Q: The target is the bacterial toxin HigB-1, with this sequence: MGCLRPPAMRKLQQLHAAATLAFLRAPPGNRLEALRGNRLGQYSIRINDQWRLCFRFDAGNASDVKIVDYH

The starting minibinder is: PSDDRLLELAWRESLEMSREAPVTLRLHREGGRPVVDVIVVDRADLAERYLPLARRAASDLDLEVTARRAERDGRPVYVFRIRRRPR

A: Every structure and outcome here is a computational prediction, and none has been confirmed by experiment.

Q: Would the binder variant L7→I + L27→S + R29→D be preferred over the starting sequence for engaging the target?

A: No, the starting sequence is predicted to bind far better, and it stays the parent sequence, the best so far. Binder L27, on the first strand, rests against target L15, H16, A62 and V65, while L7, on the first helix, meets target L12 and Q13. Binder R29 only grazes the target. The variant has no reliable placement, plausibly because serine cannot cover that largely nonpolar patch, though the mutations cannot be separated.

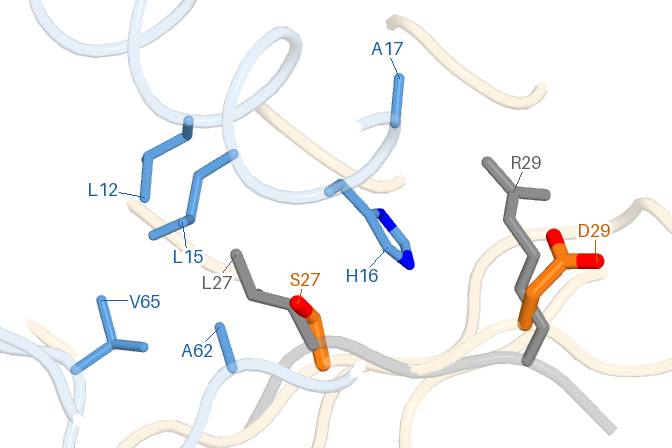
Binder L27→S + R29→D overlaid on the parent pose, with old side chains gray, new ones orange, and target L12, L15, H16, A17, A62 and V65 blue. In every panel, a dashed line is a polar contact in that particular model; the description keeps to bonds found in a majority of the models.

Q: Weaker or stronger: the binder with D4→Y + L25→S + L27→E?

A: Far weaker, by prediction, with no dependable binding mode. In the parent sequence, binder D4 forms a salt bridge with target R5, and strand residue L25 lies against target V65 while its backbone hydrogen-bonds to D64 and V65. Removing the charge and making both leucines polar probably undermines both regions.

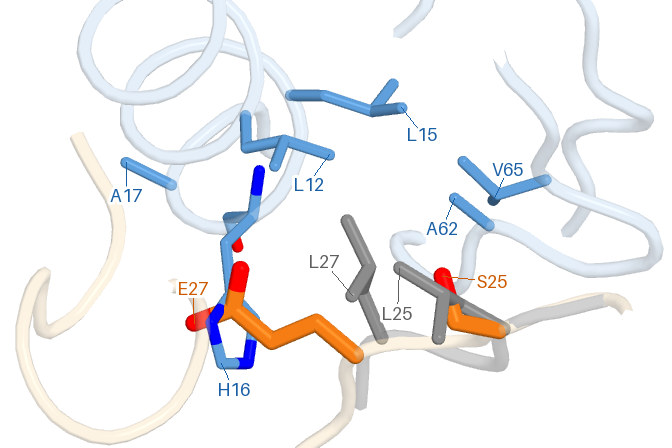
Binder L27→E + L25→S overlaid on the parent pose, near target L12, L15, H16, A62 and V65.

Q: Is D3→F + L27→H + V35→S harmful or helpful?

A: Very harmful, apparently, and the predicted complex becomes uncertain. Binder D3 and V35 only brush target H16, so the likelier culprit is the polar histidine ring replacing the well-packed L27.

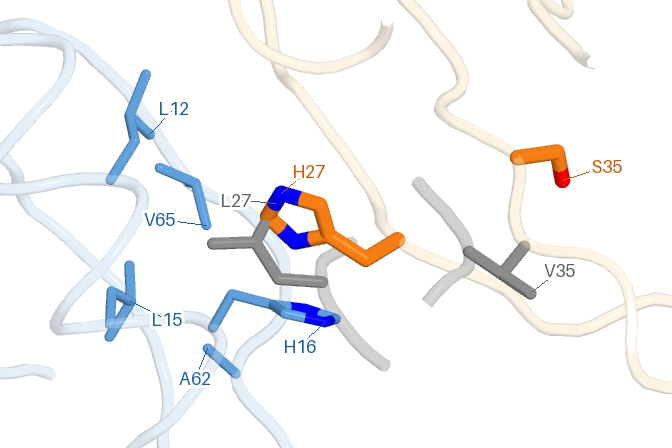
Binder L27→H + V35→S with target L12, L15, H16, A62 and V65.

Q: Would the W11→F + L25→F + R29→D variant bind better or worse than the parent sequence?

A: Far worse, as modelled, with no trustworthy arrangement. Binder W11 reaches from the first helix to target A8, M9, L12 and I67. Both phenylalanines remain hydrophobic, so shape may be the problem, perhaps crowding at position 25, but the charge reversal at 29 could also contribute.

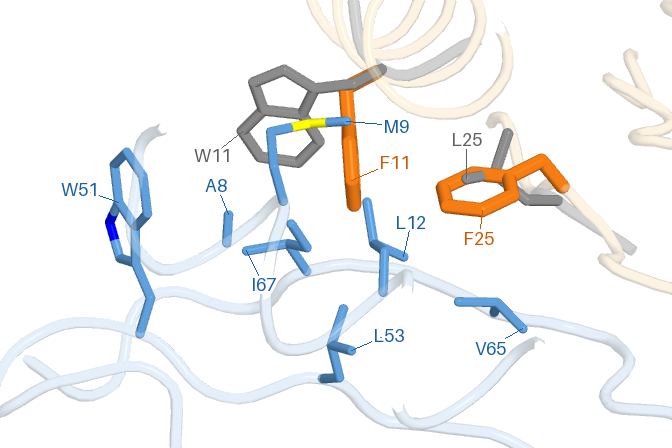
Binder W11→F + L25→F overlaid on the parent pose, near target A8, M9, L12, V65 and I67.

Q: Rank E8→Q + L25→S + H28→E against the parent sequence: which is expected to bind more strongly?

A: The parent sequence, by a wide predicted margin. Binder E8 hardly reaches target M9, while H28 lies against target N61 and hydrogen-bonds through its backbone to H16. The variant cannot be placed with confidence. Losing the nonpolar side chain at binder position 25 is again a suspect.

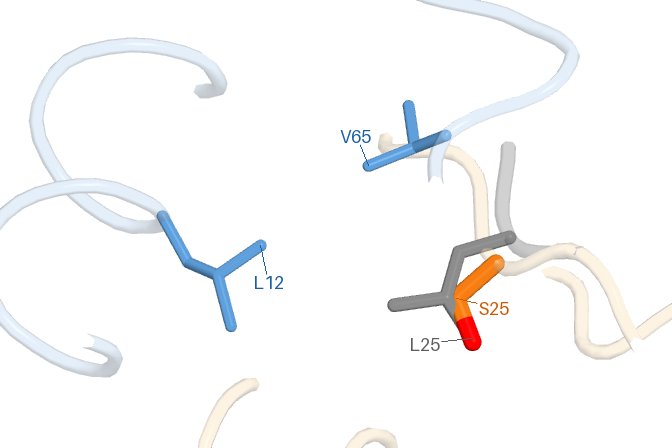
Binder L25→S overlaid on the parent pose, beside target L12 and V65.

Q: Would P22→D + T24→S + P34→A be preferred over the parent sequence?

A: Yes, it is predicted to bind better, and it becomes the parent sequence. Binder loop residue P22 has no lasting contact, whereas D22 forms a salt bridge with target K66. Binder S24 touches K66 as well as target D64, and A34, like the proline, only skims target H16. Binder L7 gains contact with H16, while H28 loses its hydrogen bond there. The new charge pair is a reasonable explanation, though it is not isolated.

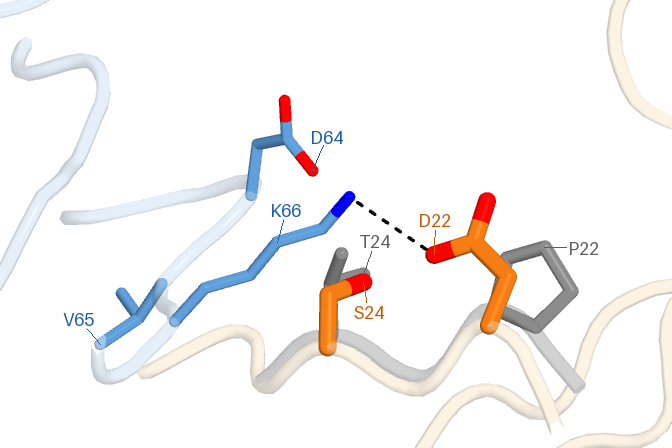
Binder T24→S + P22→D with target D64, V65 and K66.

Q: Weaker or stronger: the binder with S24→E?

A: Much weaker in the prediction, so serine stays. Glutamate still touches target D64 and K66, but brings its negative charge close to D64. That repulsion seems to outweigh any attraction to the lysine.

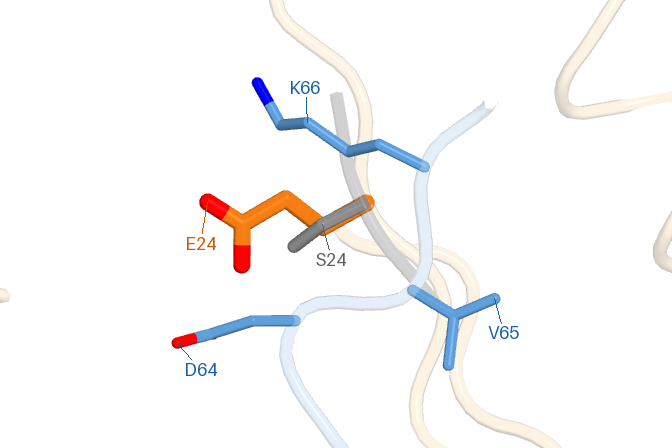
Binder S24→E with target D64, V65 and K66.

Q: Is S24→T + E71→D + I82→L harmful or helpful?

A: Neither, apparently: predicted binding is about the same, and the mutations are not kept. Threonine meets target D64 and K66 just as serine does, and binder positions 71 and 82 have no persistent target contact. Either small, neutral hydroxyl side chain seems to suit position 24.

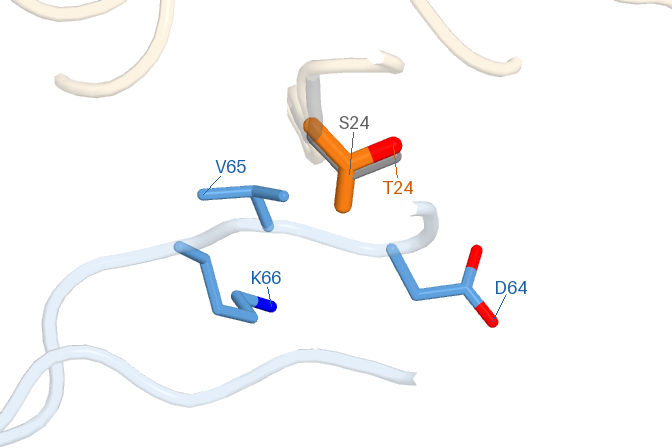
Binder S24→T with target D64, V65 and K66.

Q: Would E8→L + L25→V + R29→Q bind better or worse than the parent sequence?

A: Far worse, the prediction suggests, without a reliable binding mode. In the parent sequence, binder E8 touches target M9, L25 sits against target L12 and V65, and R29 is peripheral. Valine generally suits strands, but may be too short here; the other mutations could share the blame.

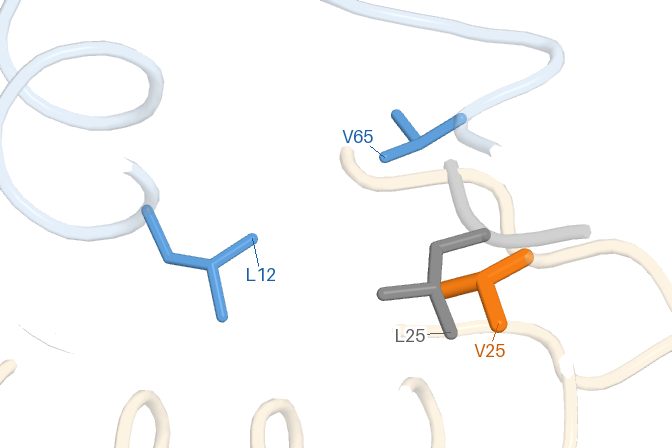
Binder L25→V with target L12 and V65.

Q: How does H28→Y + F80→L + R83→E rank against the parent sequence?

A: The variant appears stronger in the prediction, and all its mutations carry forward. Binder Y28 lies against target N61 as histidine does, positions 80 and 83 make no consistent target contact, and binder D3 gains a hydrogen bond to target H16. The larger ring may cover N61 better, but the contacts do not settle which mutation helps.

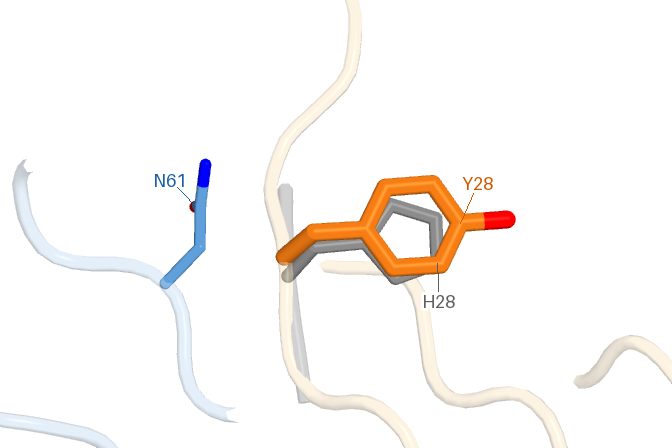
Binder H28→Y with target N61.

Q: Would D3→H + L25→A + L27→Y be preferred for engaging the target?

A: No, the parent sequence is expected to bind far better, and the variant's placement is uncertain. It replaces the aspartate bonded to target H16, shortens the leucine on target L12, and puts a bulky ring where binder L27 meets target L15, H16 and A62. Any of these could spoil the fit.

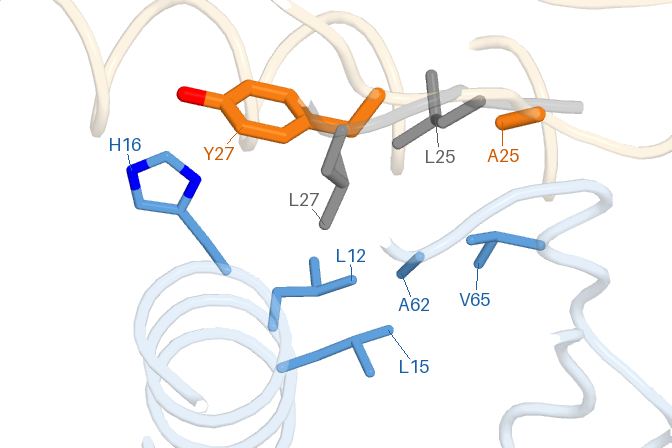
Binder L27→Y + L25→A with target L12, L15, H16, A62 and V65.

Q: Weaker or stronger: the current parent sequence with S24→E?

A: Again far weaker, as computed. Serine lies against target D64 and K66, while this time the glutamate variant yields no credible complex. This fits the earlier inference of repulsion from D64.

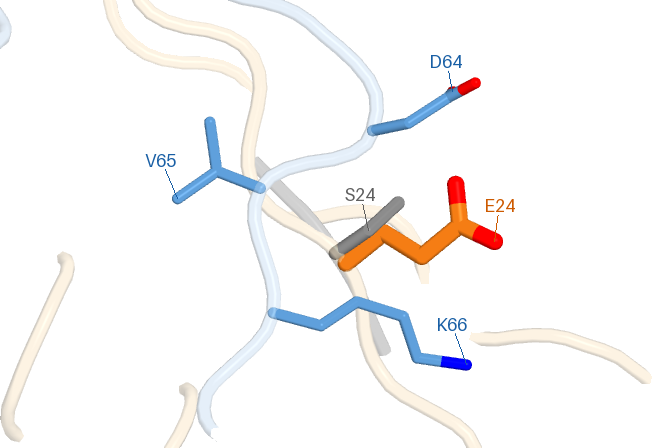
Binder S24→E beside target D64, V65 and K66.

Q: Is W11→L harmful or helpful?

A: Very helpful, the prediction indicates, and this becomes the parent sequence. Leucine keeps the tryptophan's contacts with target A8 and M9 but gives up L12 and I67. Meanwhile binder R12 gains contact with target R5, and binder L27 with target L12. A smaller, helix-friendly side chain may let its neighbours settle more closely. Phenylalanine is also smaller, but its variant carries L25→F + R29→D, which could mask any benefit.

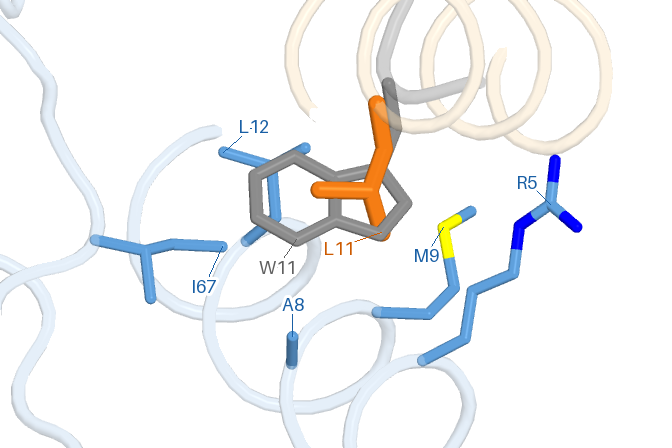
Binder W11→L with target R5, A8, M9, L12 and I67.

Q: Would E8→L + L27→Q + A34→Y bind better or worse than the parent sequence?

A: Far worse, as modelled. Binder Q27 keeps the backbone hydrogen bond and contact with target A62, but loses target L12, L15 and H16. Binder R12 also leaves target R5. Binder L8 still touches target M9, while Y34 gains target H16 and L11 gains target L12. These additions apparently cannot offset the lost packing at position 27.

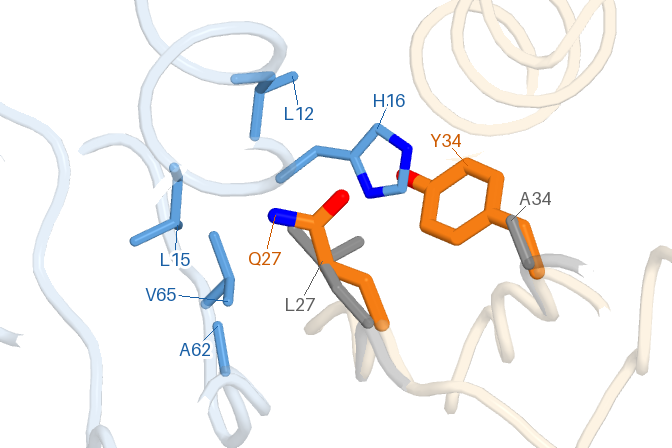
Binder L27→Q + A34→Y with target L12, L15, H16, A62 and V65.

Q: Rank L7→F + E8→M + L27→A against the parent sequence: which comes out ahead?

A: The parent sequence is predicted to bind much more strongly. Binder A27 retains only its backbone hydrogen bond to target A62. Binder F7 keeps target L12, Q13 and H16 but loses M9, which binder M8 still touches. New contacts arise with target L4, H16 and I67, but binder D3 loses its bond to H16 and Y28 leaves target N61. Backbone pairing seems insufficient without leucine's bulk at 27, although the helix mutations may also matter.

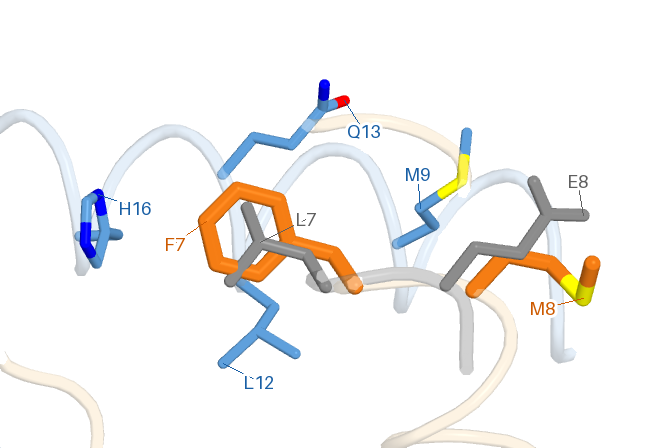
Binder L7→F + E8→M with target M9, L12, Q13 and H16.

Q: Would L46→V be preferred over the parent sequence?

A: No; neither is predicted to bind better, so leucine stays. Binder position 46, on the second helix, makes no sustained target contact with either side chain, which probably explains the tie.

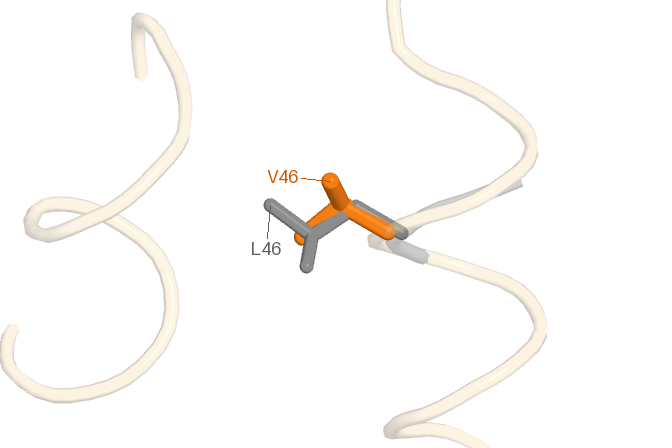
Binder L46→V, with no target residue near enough to draw.

Q: Which design is best overall?

A: The one carrying W11→L + P22→D + T24→S + H28→Y + P34→A + F80→L + R83→E. It is predicted to bind far better than the start, with a confidently modelled interface.

Its sequence is: PSDDRLLELALRESLEMSREADVSLRLYREGGRAVVDVIVVDRADLAERYLPLARRAASDLDLEVTARRAERDGRPVYVLRIERRPR

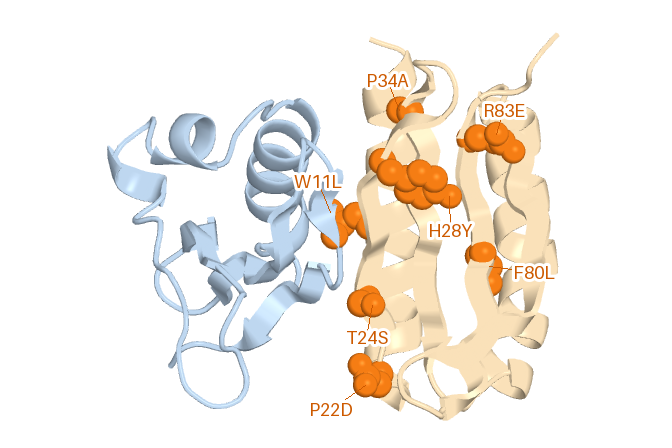
The whole final complex, with the target pale blue, the binder pale orange and side chains that differ from the start as orange spheres.

Q: What does this target want from a binder?

A: The predictions favor a binder strand whose backbone pairs with target A62, D64 and V65, with leucines at 25 and 27 covering target L12, L15, H16, A62 and V65. Every variant replacing either leucine, whether with something smaller, polar or aromatic, fares far worse, though always alongside other mutations.

On the binder's helix, they favor moderate nonpolar bulk. L7 covers target M9, L12, Q13 and H16, and leucine instead of tryptophan at 11, against target A8 and M9, is the only gain traced to a single mutation.

Around this core, the favored design pairs binder D22 with target K66 and binder R72 with target D64. Binder D3 and D4 hydrogen-bond to target H16 and Q13, and Y28 rests on target N61, although their separate contributions are unknown. At binder position 24, the predictions favor a small neutral residue, serine or threonine, and argue against placing glutamate beside target D64.